# Fitting an antibody to the C-1027 apoprotein

The surface this antibody Fv covered on the antitumor antibiotic C-1027 apoprotein, from Streptomyces globisporus, was a patch of strands and neighbouring loops. It offered an aromatic ring, prolines, small hydroxyl side chains and several acidic groups.

Target: APAFSVSPASGLSDGQSVSVSVSGAAAGETYYIAQCAPVGGQDACNPATATSFTTDASGAASFSFVVRKSYTGSTPEGTPVGSVDCATAACNLGAGNSGLDLGHVALTFG

Starting design: VH: QVQLQESGPGLVKPSQTLSLTCSFSGFPLITAMLAVGWIRQPSGKGLEWLAHILGDDNKNYNPSLKSRLTISKDTSKNQVSLKITSVTAADTAVYFCAREITKYGYIDSWGQGTLVTVSS VL: DIQMTQSTSSLSASVGDRVTITCRASQSISNKLNWYQQKPGKAVKLLIYWASNLQSGVPSRFSGSGSGTDYTLTISSLQQEDFATYFCQQDLNNLPTFGQGTKLEIK

Structure prediction before any mutation:
Amino acid sequence: APAFSVSPASGLSDGQSVSVSVSGAAAGETYYIAQCAPVGGQDACNPATATSFTTDASGAASFSFVVRKSYTGSTPEGTPVGSVDCATAACNLGAGNSGLDLGHVALTFG
Amino acid sequence: QVQLQESGPGLVKPSQTLSLTCSFSGFPLITAMLAVGWIRQPSGKGLEWLAHILGDDNKNYNPSLKSRLTISKDTSKNQVSLKITSVTAADTAVYFCAREITKYGYIDSWGQGTLVTVSS
Amino acid sequence: DIQMTQSTSSLSASVGDRVTITCRASQSISNKLNWYQQKPGKAVKLLIYWASNLQSGVPSRFSGSGSGTDYTLTISSLQQEDFATYFCQQDLNNLPTFGQGTKLEIK
């Protein structure tokens, strides 16, 4: 089963780098990773920090990701949602692609 | 208002390189949440996905064609380009560019297509 | 590589008919199945994503169903503008593949 972890995931500061580790995914496969929160019934993601990664031959990847306490949000399709403040919205860091959902990790700031 | 428009040479001789350009508007291609890609359709046949490029410049190619394909983007011009080397008659098709939503894995907007004929 | 098969290449129907178009995957695709409509001279249009979700702006007479390897697109009451070619597509493994298409023609 795939595993997706983020450390640290709590006590975060705006602009902090966190460590992301993926294992058990498909080998040599491309995934996206993005910070998102539900806002007004919409999935409000940060397009500025969203990135992709490719797993190695064992289905693993490890890298740093910069999280934001607040950001200008949009849906995955690019529809503007407005400002997202993770002090009040339930922000998470999630990864996957159409073939495999790697999950998400709640992010708490402060 | 997402719009995509293909441009290409119309006619290409065998063994030459086919170059295609997709000009798009209504969104910038600067985030890994979006991709622009190419799909082709030979006359009277089905659709074949060729390649896409994500806003963070990551690229994926159809493995059966990968050695002949190069995809690139020019973010300042809102353009994505595809090159196909060593063309043959089998490369004759209508070529579409299209926007893909990375999270969901579907194509939400297509261009109208441009015909490329490979002939002596 | 995941092959998508639409066993019917052409289908004749009349306005008002209920039409069902089928699509079979060579392996389970976990409902990652999309349907597209193609008309001559027009951009291809997304109708249904993830087997059963109707894309915004698509009339409610269109619906999708299925699971595993077998999927269907249904048009509950065919309209004049629905005569077109319909393609299924999967994207389970970063290699999207399409069915051969089903052309829906006026009877």
């Amino acid at each position: 089963a795939p595993a997706f972890s983020v450390s640290p995931a709590s006590g975060l500061s705006d602009g902090q780098s966190v460590s992301v580790s993926v294992s058990g995914a498909a080998a040599g496969e491309t995934y996206y990773i993005a910070q998102c929160a539900p806002v007004g019934g919409q999935d409000a993601c940060n397009p500025a920090t969203a990135t992709s990664f490719t797993t190695d031959a064992s289905g693993a990847a490890s890298f740093s990701f910069v999280v934001r306490k607040s950001y200008t949000g949009s849906t995955p399709e690019g529809t503007p949602v407005g400002s997202v403040d993770c002090a009040t919205a339930a922000c998470n860091l999630g990864a996957g692609n159409s073939g495999l959902d790697l999950g998400h990790v709640a992010l708490t700031f402060g | 208002q997402v719009q995509l428009q293909e441009s290409g040479p119309g006619l290409v001789k065998p063994s030459q390189t086919l170059s295609l350009t997709c000009s798009f508007s209504g969104f910038p291609l600067i985030t890994a949440m979006l991709a622009v890609g190419w799909i082709r359709q030979p006359s009277g046949k089905g659709l074949e996905w060729l390649a896409h490029i994500l806003g963070d410049d990551n690229k994926n190619y159809n493995p059966s064609l990968k050695s002949r394909l190069t995809i690139s983007k020019d973010t300042s011009k809102n353009q994505v380009s595809l090159k196909i080397t060593s063309v043959t008659a089998a490369d004759t098709a209508v070529y579409f560019c299209a926007r893909e939503i990375t999270k969901y894995g579907y194509i939400d907007s297509w261009g109208q297509g441009t015909l490329v004929t490979v002939s002596s | 590589d995941i092959q998508m098969t639409q066993s019917t290449s052409s289908l004749s129907a009349s306005v008002g008919d209920r039409v069902t178009i089928t699509c079979r995957a060579s392996q389970s695709i976990s409902n990652k199945l999309n349907w597209y409509q193609q008309k001559p001279g027009k951009a291809v249009k997304l109708l249904i994503y993830w087997a059963s979700n109707l894309q915004s702006g698509v009339p409610s007479r269109f619906s999708g169903s299925g699971s595993g390897t077998d999927y269907t697109l249904t048009i509950s009451s065919l309209q004049q503008e629905d005569f077109a070619t319909y393609f299924c597509q999967q994207d389970l493994n970063n290699l999207p593949t399409f069915g051969q298409g089903t052309k829906l023609e006026i009877k």

All structures and binding outcomes here were computed, not measured. Numbering runs sequentially along each chain rather than following an antibody scheme. Binder residues are marked VH or VL, and unmarked residues belong to the target. Each mutant was made from, and compared with, the baseline: the best design so far.

## 1. VL L92Y

VL L92Y was a predicted regression from the baseline. The leucine had rested against G99 and shared a backbone hydrogen bond with it. Tyrosine lost both contacts and only grazed E29, perhaps because its ring was too bulky for that loop.

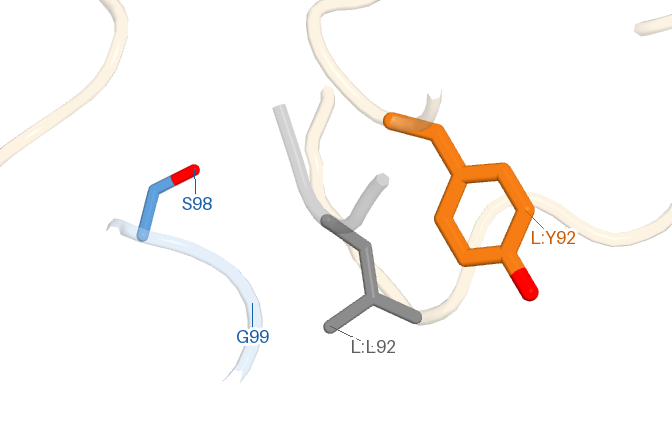
VL L92Y near S98 and G99, with the old side chain gray, the new one orange and target residues blue. Throughout, dashed lines are the polar contacts of just the one model drawn; the text counts only contacts that most of the models share.

## 2. VH Y104R

The predicted outcome of VH Y104R was no real change in binding. Arginine preserved this CDR-H3 position's packing against P76 and E77 and added a salt bridge to E77, with no evident net benefit. The tyrosine stayed.

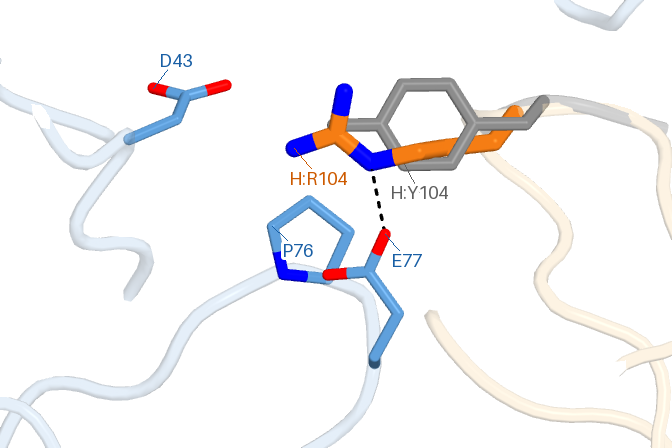
VH Y104R with D43, P76 and E77.

## 3. VH Y104N

As for VH Y104N, the modelled binder ended up binding worse. Asparagine hydrogen-bonded to E77 but gave up the packing that tyrosine and arginine both supplied, suggesting that reach mattered here.

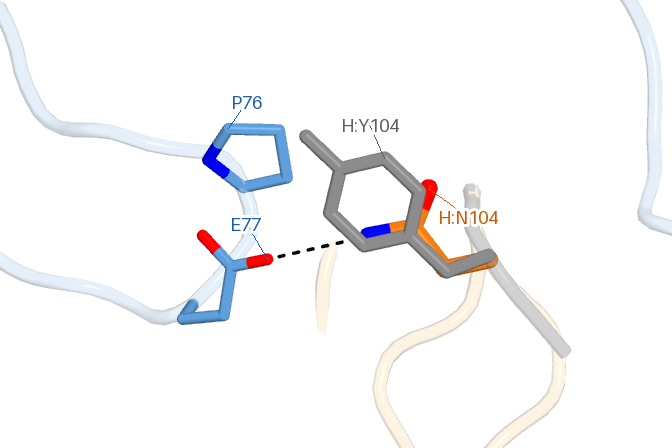
VH Y104N beside P76 and E77.

## 4. VH K103V

What VH K103V did was reduce predicted binding. Lysine had laid its hydrocarbon stem against Y32 and P76 and paired its charged tip with D43. Valine, short and neutral, kept only the P76 contact.

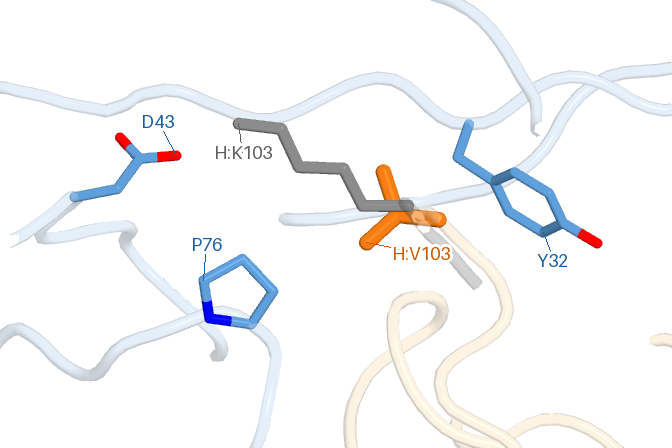
VH K103V with Y32, D43 and P76.

## 5. VH K103W, VH Y104N and VL L92N

The mutant with VH K103W, VH Y104N and VL L92N was expected to bind less avidly than the baseline. Tryptophan reached Y32, I33, G94 and A95 but could not replace the salt bridge. VL N92 retained the backbone bond to G99, while VH N104 repeated a change already unfavorable alone.

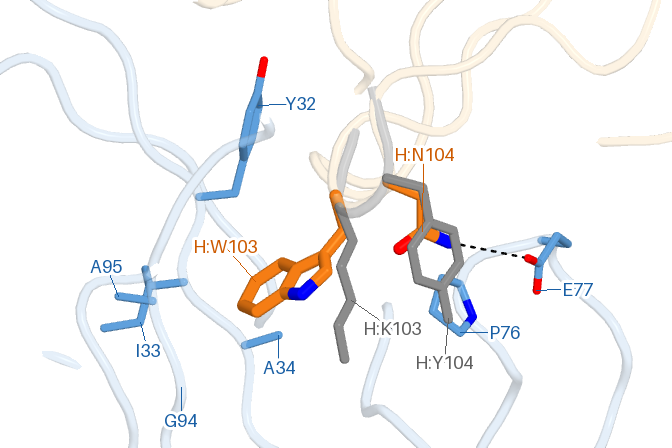
VH K103W and VH Y104N with Y32, I33, E77, G94 and A95.

## 6. VH T31S, K103E and Y104R

Together, VH T31S, K103E and Y104R were a computed step back. Serine kept threonine's contacts with P47, and arginine paired with E77. Glutamate replaced the positive partner of D43 with a like charge, a plausible cause that this combination did not isolate.

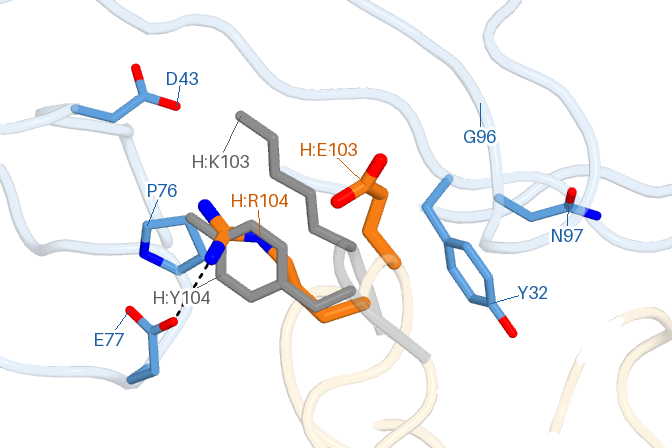
VH K103E and VH Y104R with Y32, D43, P76 and E77.

## 7. VL N94S

The outcome of VL N94S was a predicted gain in binding, and it joined the baseline. Asparagine in CDR-L3 had hydrogen-bonded to E29 and the T30 backbone. Serine held E29 through both its side chain and its backbone, and VL K32 gained a bond to the S98 backbone. The smaller residue may have let VL settle more comfortably.

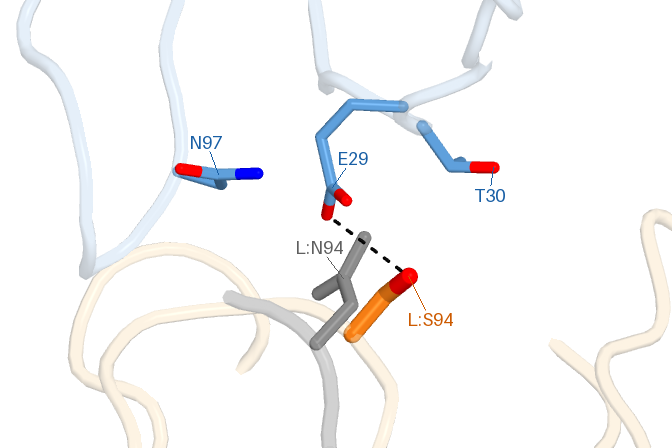
VL N94S with E29, T30 and N97.

## 8. VH L54H, VH K103Y and VL L92H

With VH L54H, VH K103Y and VL L92H, predicted binding ended up far worse. Tyrosine removed the charge that had paired with D43, but the binder could not be placed reliably, so contacts cannot explain the result.

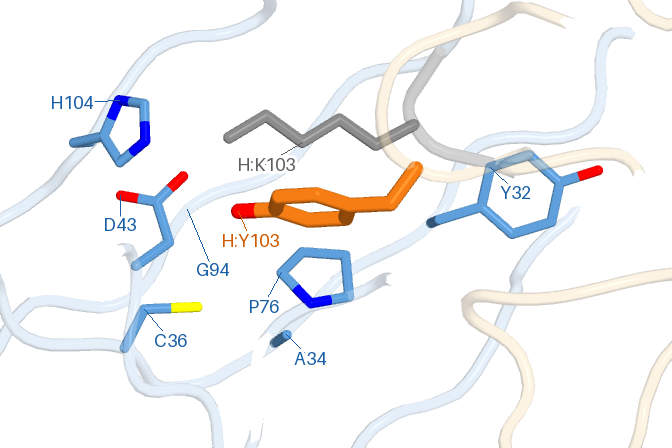
VH K103Y with Y32, D43 and P76.

## 9. VH L54W

What VH L54W did was slightly reduce predicted binding. Leucine in CDR-H2 had only brushed S52, whereas tryptophan spread across T30, Y31, Y32 and S52. Meanwhile VH L34 lost E77, VH T102 lost Y32 and VH K103 lost P76, which may have offset the new packing.

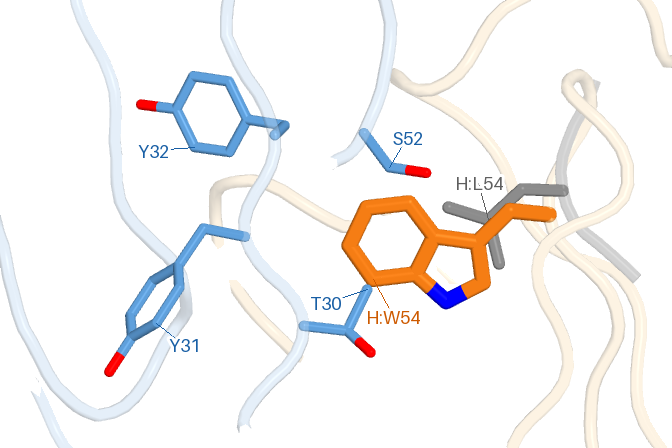
VH L54W with T30, Y31, Y32 and S52.

## 10. VH N58V

The VH N58V mutant was expected to bind far less avidly than the baseline. Valine's nonpolar side chain could not replace asparagine's hydrogen bond to S52, and contacts with P47, T51 and P76 were lost elsewhere. That bond probably helped position CDR-H2 on the hydroxyl-rich strand.

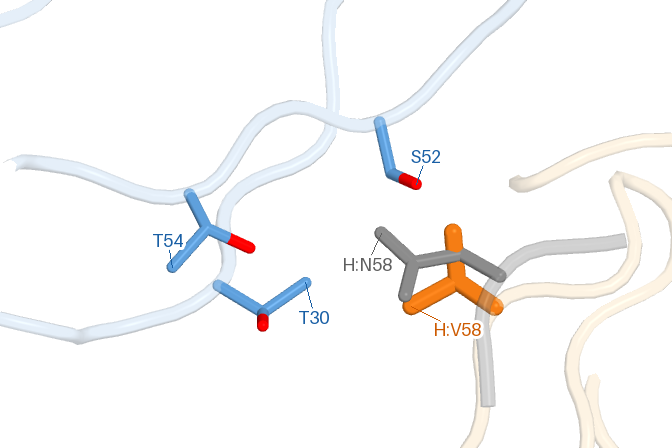
VH N58V near T30, S52 and T54.

## 11. VH L34M, V36I and N58I

Combining VH L34M, V36I and N58I gave a large predicted regression. Methionine maintained the packing against E77, and VH position 36 made no steady target contact either way. VH I58, like valine before it, lost the S52 bond, making it the likeliest cause.

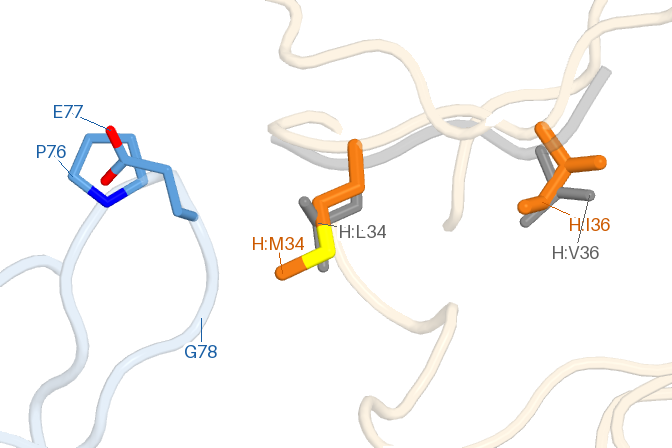
VH L34M and VH V36I with P76, E77 and G78.

## 12. VH T31S, VH D56Q and VL N93L

The outcome of VH T31S, VH D56Q and VL N93L was a large loss of predicted binding. Aspartate had hydrogen-bonded to T51 and to both the side chain and backbone of S52. The longer glutamine shifted to A50, probably a costly trade. Serine still touched P47, without the hydrogen bond, and leucine leaned on E29.

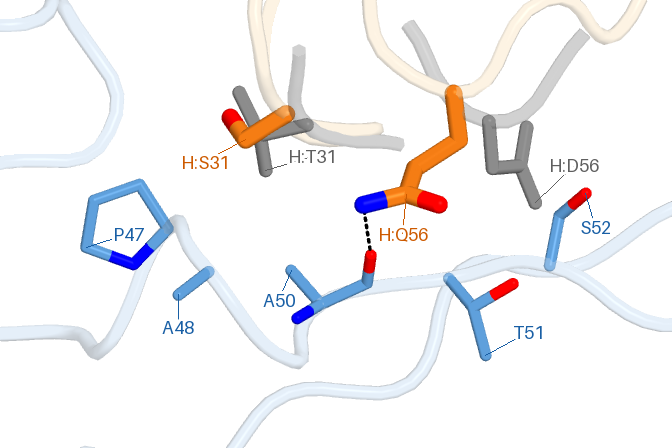
VH D56Q and VH T31S with P47, A50, T51 and S52.

## 13. VH L34Y, VH T102F and VL D91E

As for VH L34Y, VH T102F and VL D91E, the modelled binder bound about as well as before, and none was kept. Tyrosine added a bond to the G78 backbone, phenylalanine extended from Y32 onto T30 and Y31, and glutamate pressed against S98. Bonds lost at VL K32 and VL S94 may have cancelled these additions.

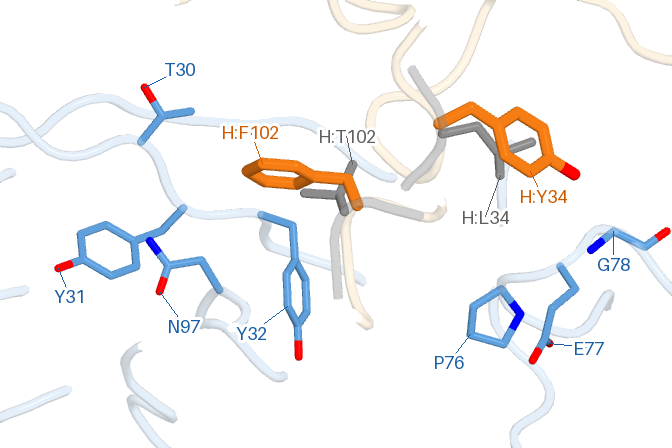
VH T102F and VH L34Y with T30, Y31, Y32, E77 and G78.

## 14. VL L92I

VL L92I basically left predicted binding as it was, so leucine stayed. Isoleucine lost the backbone bond to G99, while other bonds appeared, including one from VL S94 to N97. The G99 bond therefore looked dispensable.

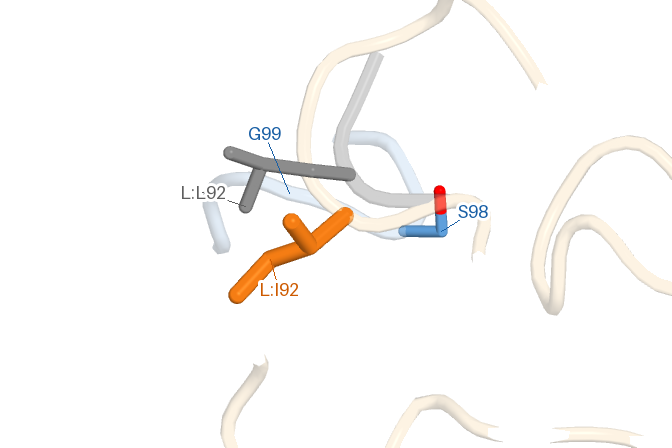
VL L92I beside S98 and G99.

## 15. VH A32V, VH D56N and VL L92H

The mutant with VH A32V, VH D56N and VL L92H was expected to bind far less avidly. Both original VH residues had sat against T51 and S52, where extra bulk or a lost charge could be disruptive. No dependable bound arrangement emerged, leaving the cause open.

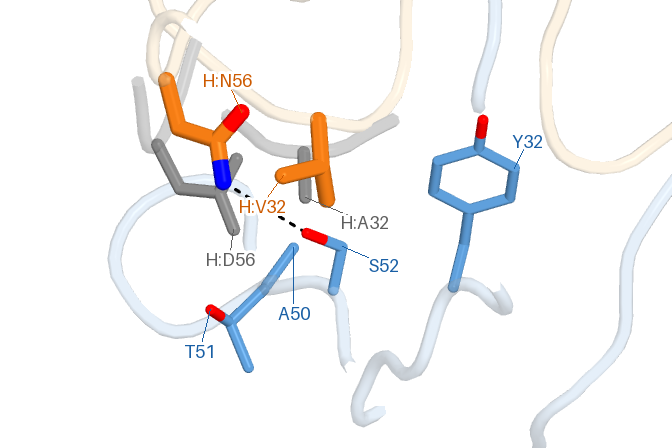
VH A32V and VH D56N with A50, T51 and S52.

## 16. VH T31S

VH T31S alone was a predicted improvement and entered the baseline. Serine stayed against P47 but released its backbone, while neighbouring VH A32 gained a backbone-to-backbone bond with A50. Dropping a methyl group may have eased the fit of CDR-H1, a benefit presumably masked by the other changes in mutants 6 and 12.

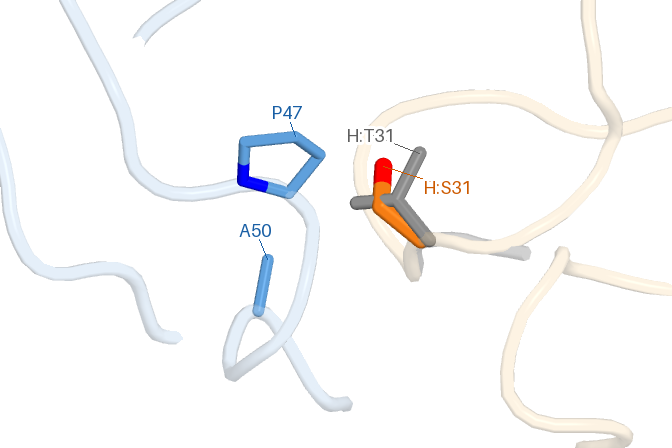
VH T31S with P47 and A50.

## 17. VH L54W, VH I107F and VL D91A

The outcome of VH L54W, VH I107F and VL D91A was a predicted gain, and all three were carried forward. Tryptophan again covered T30, Y31, Y32 and S52. Alanine kept the backbone bond to S98, which VL W50 now also touched, and VH position 107 still had no steady target contact. Tryptophan alone had been slightly unfavorable, so its companions or the newer baseline probably mattered.

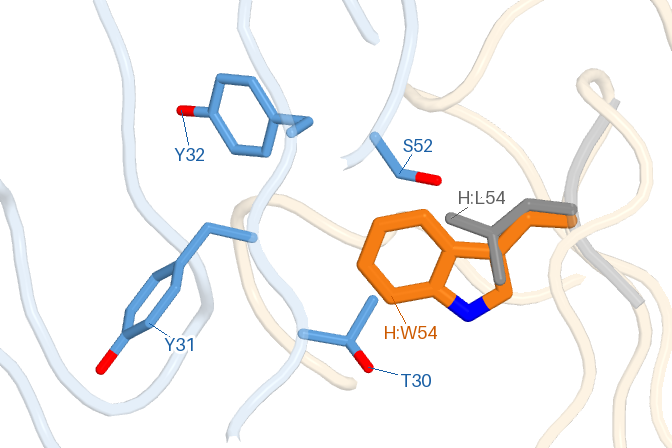
VH L54W against T30, Y31, Y32 and S52.

## 18. VL N93R

As for VL N93R, predicted binding ended up about the same, and the baseline stood. Asparagine had only skimmed E29 and S98, whereas arginine formed a salt bridge with E29. The cost of taking charged groups out of water may have balanced the attraction.

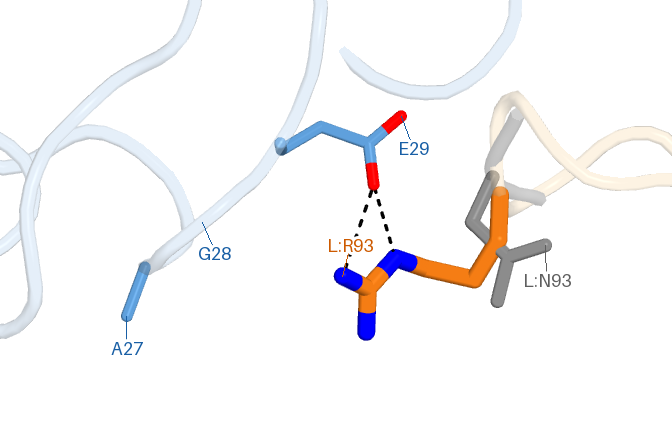
VL N93R near A27, G28 and E29.

## What this target wants

Mutant 17 was the best design, with a confidently modelled interface and far better predicted binding than the start. It carried VH T31S, L54W and I107F, plus VL D91A and N94S.

Final design: VH: QVQLQESGPGLVKPSQTLSLTCSFSGFPLISAMLAVGWIRQPSGKGLEWLAHIWGDDNKNYNPSLKSRLTISKDTSKNQVSLKITSVTAADTAVYFCAREITKYGYFDSWGQGTLVTVSS VL: DIQMTQSTSSLSASVGDRVTITCRASQSISNKLNWYQQKPGKAVKLLIYWASNLQSGVPSRFSGSGSGTDYTLTISSLQQEDFATYFCQQALNSLPTFGQGTKLEIK

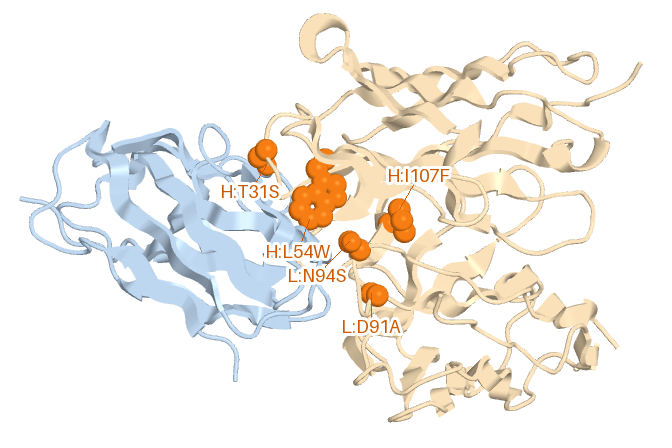
The final complex, with the target pale blue, the binder pale orange and side chains that differ from the start as orange spheres.

The predictions most strongly favored short polar partners for the T51–S52 strand: aspartate at VH 56 and asparagine at VH 58, with a small alanine nearby at VH 32. They also favored lysine at VH 103, long enough to cross Y32 and charged to meet D43. VH M33, never varied, supplied hydrophobic packing against Y32, A34, C45 and P76.

Serine was preferred at VH 31, beside P47, and at VL 94, beside E29. A long or aromatic side chain suited VH 104 in the starting design, while tryptophan at VH 54 came out ahead only in combination.

The predictions argued against branched hydrophobic residues at VH 58, asparagine at VH 104, rings at VL 92, and replacing VH K103 or VH D56, although the latter was only changed alongside other residues. New salt bridges to E29 or E77 brought no computed gain, and neither did extra aromatic packing on its own.